The binder covers a patch of the Caldicellulosiruptor ribonuclease P protein component where an arginine-rich stretch of helix meets strands bearing aromatic and aliphatic side chains, with loops alongside.

Target sequence: MNKYVALKKNEEFEACIRRGRFAAQEKVVVYSLKNGLTVSRFGISMSAKLGKATARNRFKRVVRAWILENIDKIKQGFDIVVIARRIKDDKIKAREIHLKDFKEDLERAFKRLRLLKEE

The binder is a nanobody (VHH), numbered sequentially along its chain rather than by an antibody scheme.

Starting sequence: EVQLVESGGGLVQPGGSLRLSCAASGFTFSDYHMYWVRQAPGKGLEWVSEITLVLNITKYADSVEGRFTISRDNAKNTLYLQMNSLRPEDTAVYYCAKTNGGTGLGYGRSLSRGQGTLVTVSS

Backbone model:
Amino acid sequence: MNKYVALKKNEEFEACIRRGRFAAQEKVVVYSLKNGLTVSRFGISMSAKLGKATARNRFKRVVRAWILENIDKIKQGFDIVVIARRIKDDKIKAREIHLKDFKEDLERAFKRLRLLKEE
Amino acid sequence: EVQLVESGGGLVQPGGSLRLSCAASGFTFSDYHMYWVRQAPGKGLEWVSEITLVLNITKYADSVEGRFTISRDNAKNTLYLQMNSLRPEDTAVYYCAKTNGGTGLGYGRSLSRGQGTLVTVSS
């Protein structure tokens, strides 16, 4: 069973965003960049402009939960960054963030980026 | 149809400043990374600056870093380039550009760009 590995360095996070392939969805953008390793690494972020710390932490937990649920079908060897998108003018609150709200966007983005193993 | 219309170019003395604008229409501006590129007389196209669609991460060519600032206003569908401490070698036609499709820099094999705006830096 594959393991969740976090992308730790800010430099690598930004490189993925600037140079990676991406799929923009309604609620998230997913970036991917080949990393030359045997594992994939995951970065998850929401801008402080979009939510307070509690909302940002909730977003990270929700996306990480989806990744863990799908970890064995996600391809290895990629740096993968998931960024929340602005949904409304006001900041999003933690109580408004649920896995069901992002699941379809995440699935579509990962498929478009060819990050899921073929069956 | 995609339209990118640059403005704000002109004649300026060395050390001067200009602010370029790019009005975008015909696509969802906020879904794209945006770029400034330039072409000096007799030279090829040169990447100047980029700004990402999320987090507004910016990058600059070494020749302009510290002097130029890229920014975007998604509510106005407008991209900007603030150019300070201009030098004669900054003389070029400046173009606003976007990649086609959902790829970042280096994967957007074709670009949509505007007609350009001429910047001349001369005494």
């Amino acid at each position: 069973m594959n393991k969740y590995v976090a992308l730790k360095k800010n430099e690598e996070f930004e490189a993925c965003i600037r140079r990676g392939r991406f799929a923009a969805q309604e609620k998230v953008v997913v970036y991917s960049l080949k990393n030359g390793l045997t594992v994939s690494r995951f970065g998850i972020s929401m801008s402080a402009k979009l939510g307070k710390a509690t909302a940002r932490n909730r977003f990270k937990r929700v996306v990480r939960a989806w990744i863990l649920e799908n970890i064995d079908k996600i391809k290895q060897g990629f740096d993968i960054v998931v960024i929340a998108r602005r949904i409304k003018d006001d900041k999003i609150k933690a109580r408004e963030i649920h896995l069901k709200d992002f699941k379809e966007d995440l699935e579509r983005a990962f498929k478009r980026l060819r990050l899921l193993k073929e069956e | 149809e995609v339209q990118l219309v640059e403005s704000g170019g002109g004649l300026v003395q060395p050390g001067g400043s200009l602010r370029l604008s790019c009005a975008a229409s015909g696509f969802t501006f906020s879904d794209y990374h945006m770029y400034w590129v330039r072409q000096a007389p007799g030279k090829g196209l040169e990447w100047v600056s980029e700004i990402t669609l999320v987090l507004n991460i910016t990058k600059y060519a070494d020749s302009v870093e510290g002097r130029f600032t890229i920014s975007r206003d998604n509510a106005k569908n407008t991209l900007y380039l603030q150019m300070n401490s201009l030098r004669p070698e900054d003389t070029a036609v400046y173009y606003c550009a976007k990649t086609n499709g959902g790829t970042g820099l280096g994967y957007g094999r074709s670009l949509s760009r505007g007609q350009g705006t001429l910047v001349t830096v001369s005494s």

At the start, CDR1 reaches the target's Phe22, Tyr31 and Arg85, CDR2 spans the helix and strands, and CDR3 runs beside target residues Arg19 to Phe22. Each round is compared with the working design, the best variant up to that point. All structures and effects on binding are computed rather than measured, with each verdict reflecting how a structure prediction model rates the interface.

## Round 1: L53R

L53R in CDR2 gives a far poorer predicted binder. The leucine rests against the target's Phe22 and Val29, whereas the arginine variant cannot be placed with confidence. A long, charged side chain probably suits this nonpolar strand surface badly.

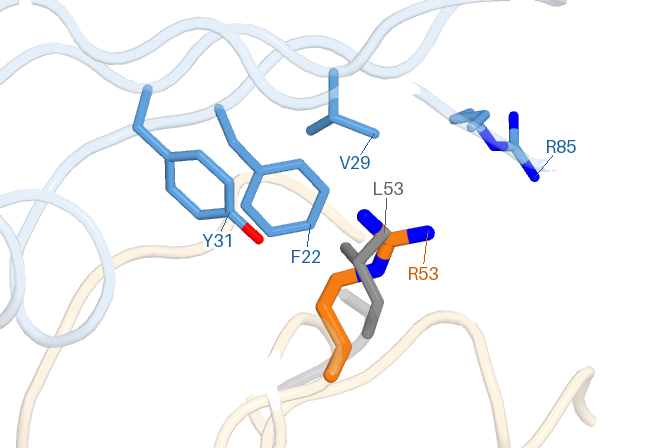
L53R, with the old side chain in gray, the new one in orange and target residues Phe22, Val29, Tyr31 and Arg85 in blue. The close-ups each come from a single predicted structure, whose polar contacts are dashed; the description keeps to bonds found in a majority of the models.

## Round 2: G104F

With G104F in CDR3, the modelled interaction gets weaker. The glycine only grazes the target's Arg18, Gly20 and Phe22. A phenyl ring may be too large for that space, though the variant's placement is too uncertain to tell.

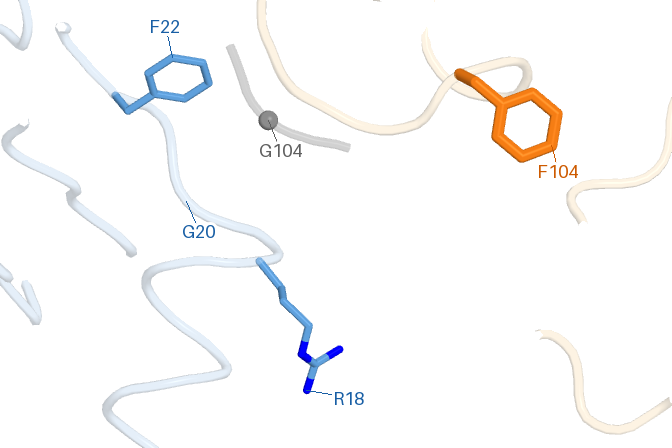
G104F, laid onto the earlier design's pose, with target Arg18, Gly20 and Phe22.

## Round 3: G104T

G104T, at the same position, is superior by the score and enters the working design. Where glycine made only glancing contact, threonine hydrogen-bonds to the backbone of target Arg18, Arg19 and Gly20, lies against Arg18, Arg19 and Phe22, and pairs its own backbone with Gly20. A short side chain with a hydroxyl seems well matched to the end of a helix, where backbone groups often lack partners.

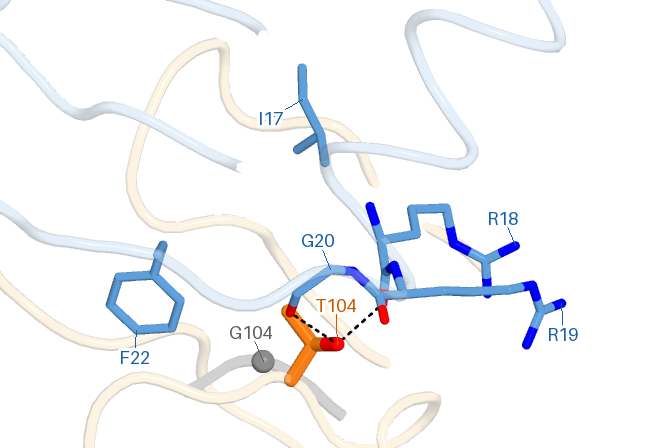
G104T with target Ile17, Arg18, Arg19, Gly20 and Phe22.

## Round 4: I57H

The CDR2 mutation I57H makes the modelled interaction much weaker. Isoleucine meets Ile17 on the target helix, and with histidine no reliable binding arrangement emerges. A flat, polar ring is probably a poor substitute in this aliphatic contact.

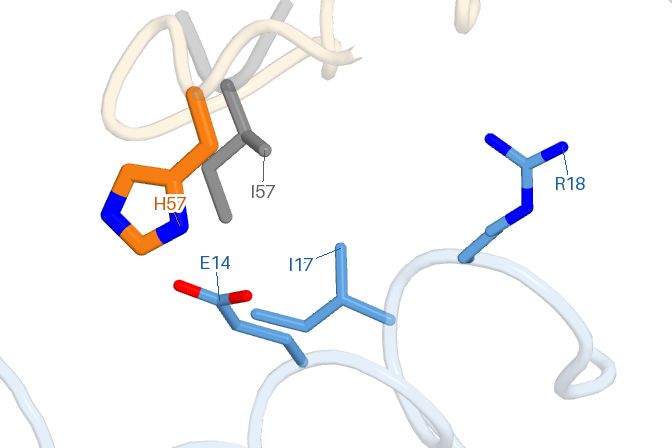
I57H with target Glu14, Ile17 and Arg18.

## Round 5: T104R

T104R in CDR3 is far inferior by the score. Arginine keeps contact with target Arg19 but gives up the threonine's hydrogen bonds. Elsewhere, binder Leu53 gains target Tyr31, while binder His33 and Tyr107 lose target Ile17 and Arg21, respectively. The side chain is probably too long, and it brings positive charge to an already basic stretch.

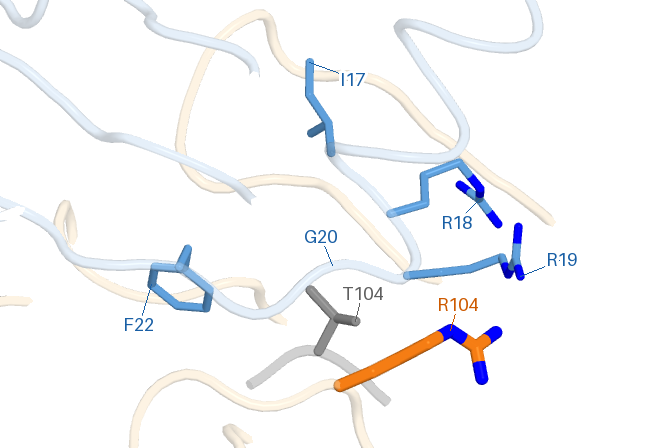
T104R with target Ile17, Arg18, Arg19, Gly20 and Phe22.

## Round 6: T104Q and Y107W

Together, T104Q and Y107W in CDR3 yield a much poorer predicted binder. Glutamine loses the threonine's hydrogen bonds and merely brushes target Gly20 and Phe22. Tryptophan finds no stable partner, where tyrosine lay against target Arg21. Either loss could be responsible.

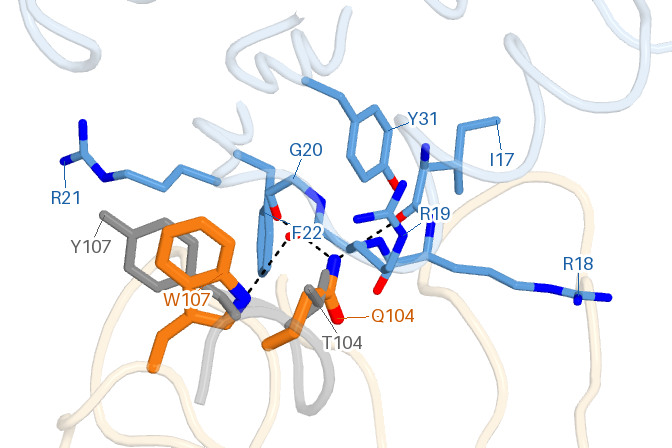
T104Q and Y107W with target residues Ile17 through Phe22 and Tyr31.

## Round 7: T103Y and S110T

The modelled interaction gets stronger with T103Y and S110T in CDR3, and both are carried forward. Binder Thr103 only skimmed target Gly20, Arg21 and Phe22, whereas tyrosine settles against Arg21, and binder Tyr107 adds contact with target Gly20. Binder position 110 has no steady target partner before or after. An aromatic ring against arginine is a plausible source of the gain, but the two mutations are not tested separately.

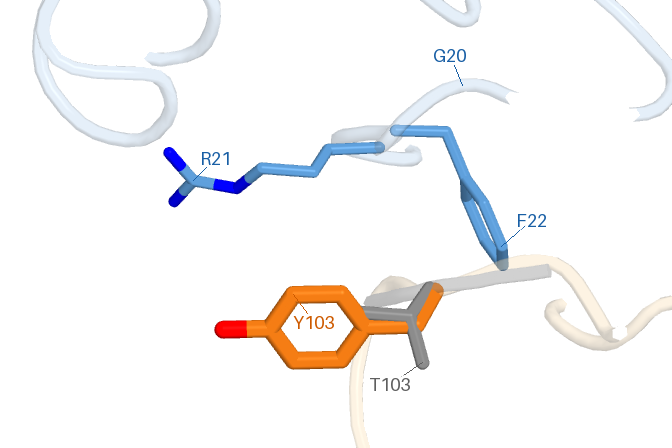
T103Y with target Gly20, Arg21 and Phe22.

## Round 8: E50W

E50W in CDR2 leaves the design far inferior by the score. Tryptophan touches target Ile17 and Arg18 but cannot make the glutamate's salt bridge to Arg18. Binder His33 and Thr52 also lose target Ile17, and binder Lys59 loses target Arg18, suggesting that the bulky ring disturbs its neighbours as well as removing a useful charge.

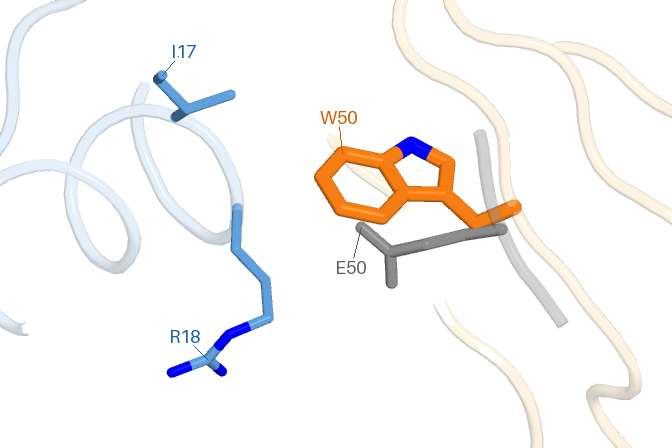
E50W with target Ile17 and Arg18.

## Round 9: V54Y

A far poorer predicted binder results from V54Y in CDR2. Valine nestles among Val29, Tyr31 and Ile83 on the target strands. Tyrosine retains only Ile83, and the adjacent binder Leu55 loses its own contact with that residue. The site appears to need a compact side chain.

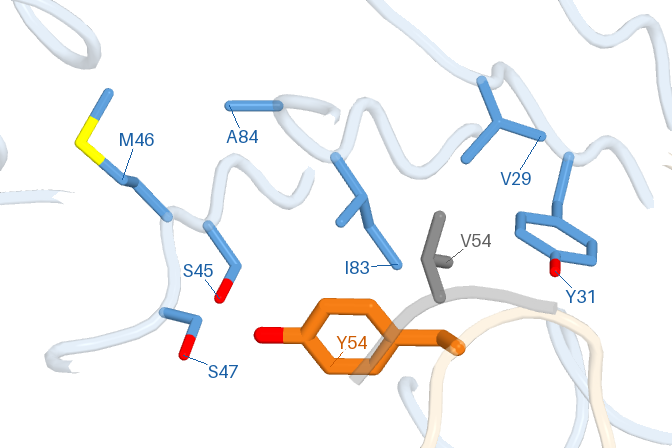
V54Y with target residues including Val29, Tyr31, Ser47 and Ile83.

## Round 10: L55V and G101P

Combining L55V in CDR2 with G101P in CDR3 leaves the score about level, and neither is kept. Valine meets target Lys49 in place of the leucine's partners, Ser47 and Ile83, while proline drops the glycine's faint contact with target Phe22.

Binder Leu53 and Asn56 pick up target Arg85 and Lys49, respectively, and binder Gly106 forms a backbone hydrogen bond with target Arg18. Binder Thr52 and Val54, however, lose target Ile17 and Tyr31, so gains and losses may cancel.

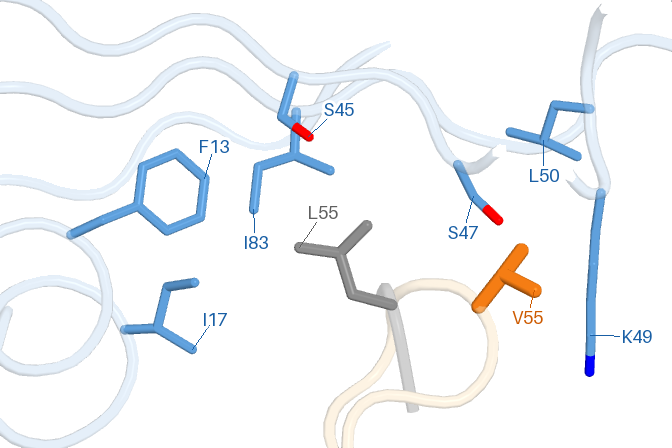
L55V with target residues including Ser47, Lys49 and Ile83.

## Round 11: K59Q

K59Q in CDR2 weakens the modelled interaction. Lysine forms a salt bridge with target Glu14 while lying against the like-charged target Arg18. Glutamine still touches Arg18, but that bridge disappears, as does the one between binder Glu50 and target Arg18. These charge pairs seem to outweigh any relief from repulsion.

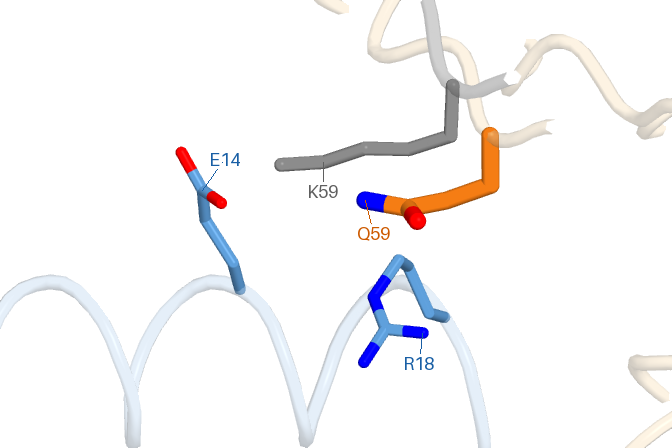
K59Q with target Glu14 and Arg18.

## Round 12: L55I

L55I in CDR2 makes a comparable predicted binder, and the working design keeps leucine. Isoleucine trades target Ser47 and Ile83 for Lys49 and Arg86, while binder Thr52 loses target Ile17. As with valine, another aliphatic side chain apparently finds alternative partners here.

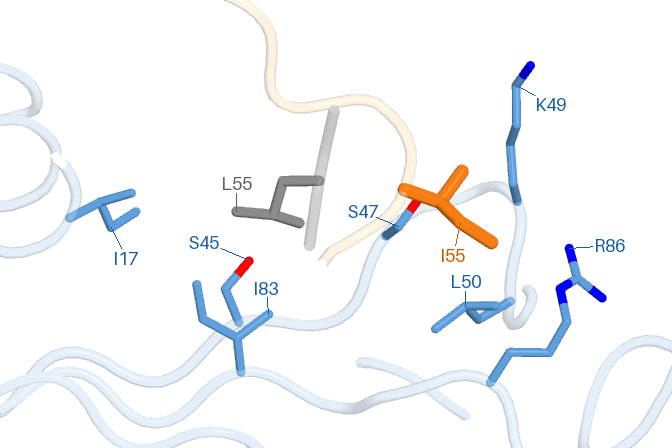
L55I with target residues including Ser47, Lys49, Ile83 and Arg86.

## Round 13: L53R

L53R, now made alongside the altered CDR3, is again far inferior by the score. Leucine still sits against target Phe22 and Val29, and the arginine variant has no dependable placement. The CDR3 mutations do not appear to make this hydrophobic contact dispensable.

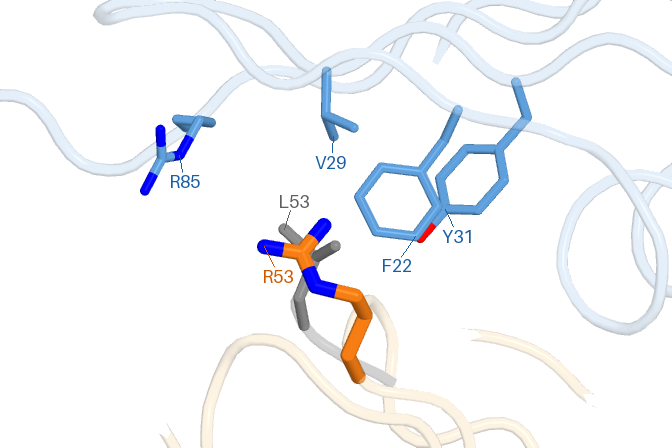
L53R with target Phe22, Val29, Tyr31 and Arg85.

## Round 14: L105Y

L105Y in CDR3 produces a better predicted binder and joins the working design. Neither leucine nor tyrosine touches the target consistently. The charge of binder Lys59 is no longer close to that of target Arg18, which may ease repulsion, but the contacts offer no direct explanation.

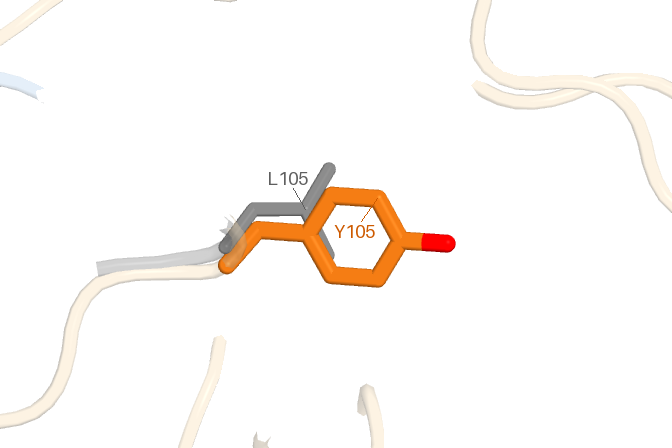
L105Y, with no target residue close enough to be drawn.

## Round 15: Y103N

With Y103N in CDR3, the modelled interaction becomes much weaker. Asparagine gives up the tyrosine's contact with target Arg21 and only just reaches target Phe22 and Arg112. Binder Gly102 loses its backbone hydrogen bond to target Phe22, and binder Thr104 loses both its hydrogen bond and its packing with target Arg18. The ring may help hold this part of the loop in register.

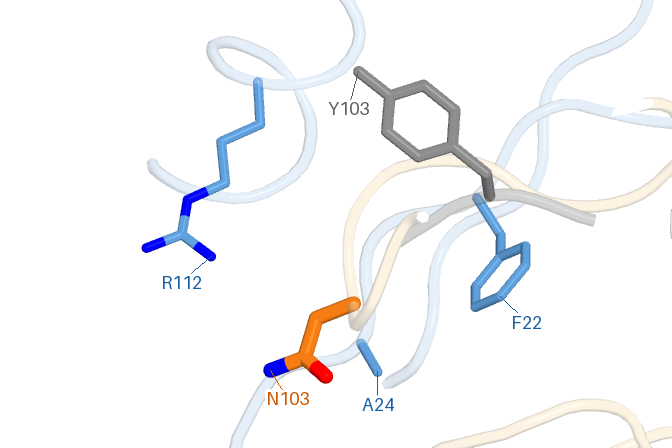
Y103N, with the old binder laid onto the new pose, beside target Phe22, Ala24 and Arg112.

## Round 16: H33V

The CDR1 mutation H33V gives a far poorer predicted binder. Histidine touches target Ile17, Phe22 and Tyr31 and hydrogen-bonds to Tyr31, while the valine variant's position on the target is uncertain. Valine has no side-chain group for that bond and is probably too short to span helix and strands.

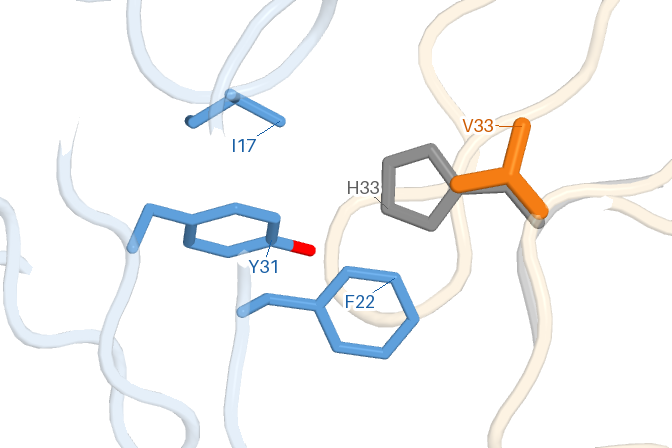
H33V, laid onto the earlier design's pose, with target Ile17, Phe22 and Tyr31.

## Round 17: G101E

G101E in CDR3 is roughly neutral by the score and is not kept. Glycine lightly touches target Phe22, whereas glutamate forms a salt bridge with target Arg112. The cost of desolvating and ordering the charged side chains may offset their attraction.

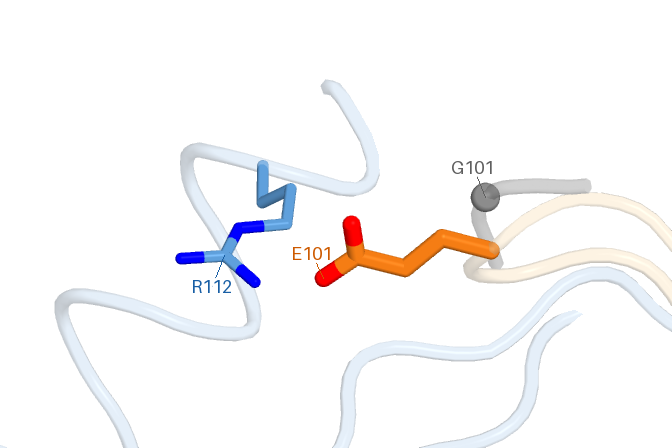
G101E with target Arg112.

## The best design

The working design from round 14 is the best overall. It carries T103Y, G104T, L105Y and S110T, all in CDR3, is far superior to the start by the score, and has a confidently predicted interface.

Final sequence: EVQLVESGGGLVQPGGSLRLSCAASGFTFSDYHMYWVRQAPGKGLEWVSEITLVLNITKYADSVEGRFTISRDNAKNTLYLQMNSLRPEDTAVYYCAKTNGGYTYGYGRTLSRGQGTLVTVSS

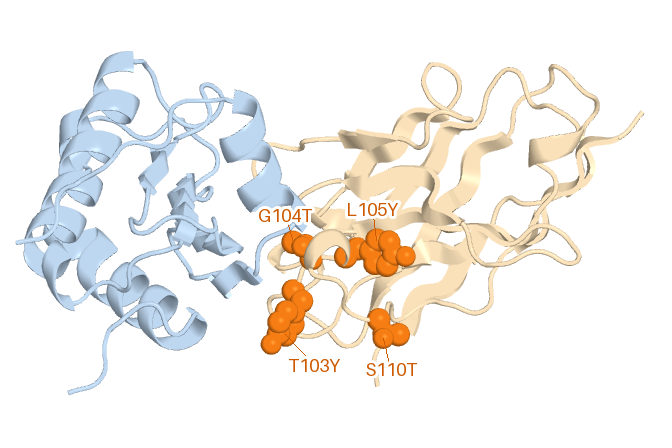
The whole final complex, with the target in pale blue, the binder in pale orange and the side chains that differ from the start as orange spheres.

## What this target wants

The predictions favor aliphatic side chains over the target's nonpolar surface: binder Leu53 and Val54 on the strand patch of Phe22, Val29, Tyr31 and Ile83, and binder Ile57 on the helix at Ile17. Binder His33 links these regions with a ring that can hydrogen-bond. Along the helix, they favor complementary charges, with binder Glu50 facing target Arg18 and binder Lys59 facing target Glu14. Binder Asp31 also pairs with target Arg85, though its contribution is untested.

In CDR3, they favor threonine at 104 to bond with the target backbone and tyrosine at 103 against target Arg21, beside the backbone pairing of binder Gly102 with target Phe22. Tyrosine is also preferred at binder position 105, for unclear reasons, while 55 and 101 tolerate the changes tried.

On the binder, the predictions argue against charge or polarity at 53 and 57, bulky or long side chains at 50, 54 and 104, smaller replacements for the rings at 33 and 103, and removing the salt bridges to the target helix.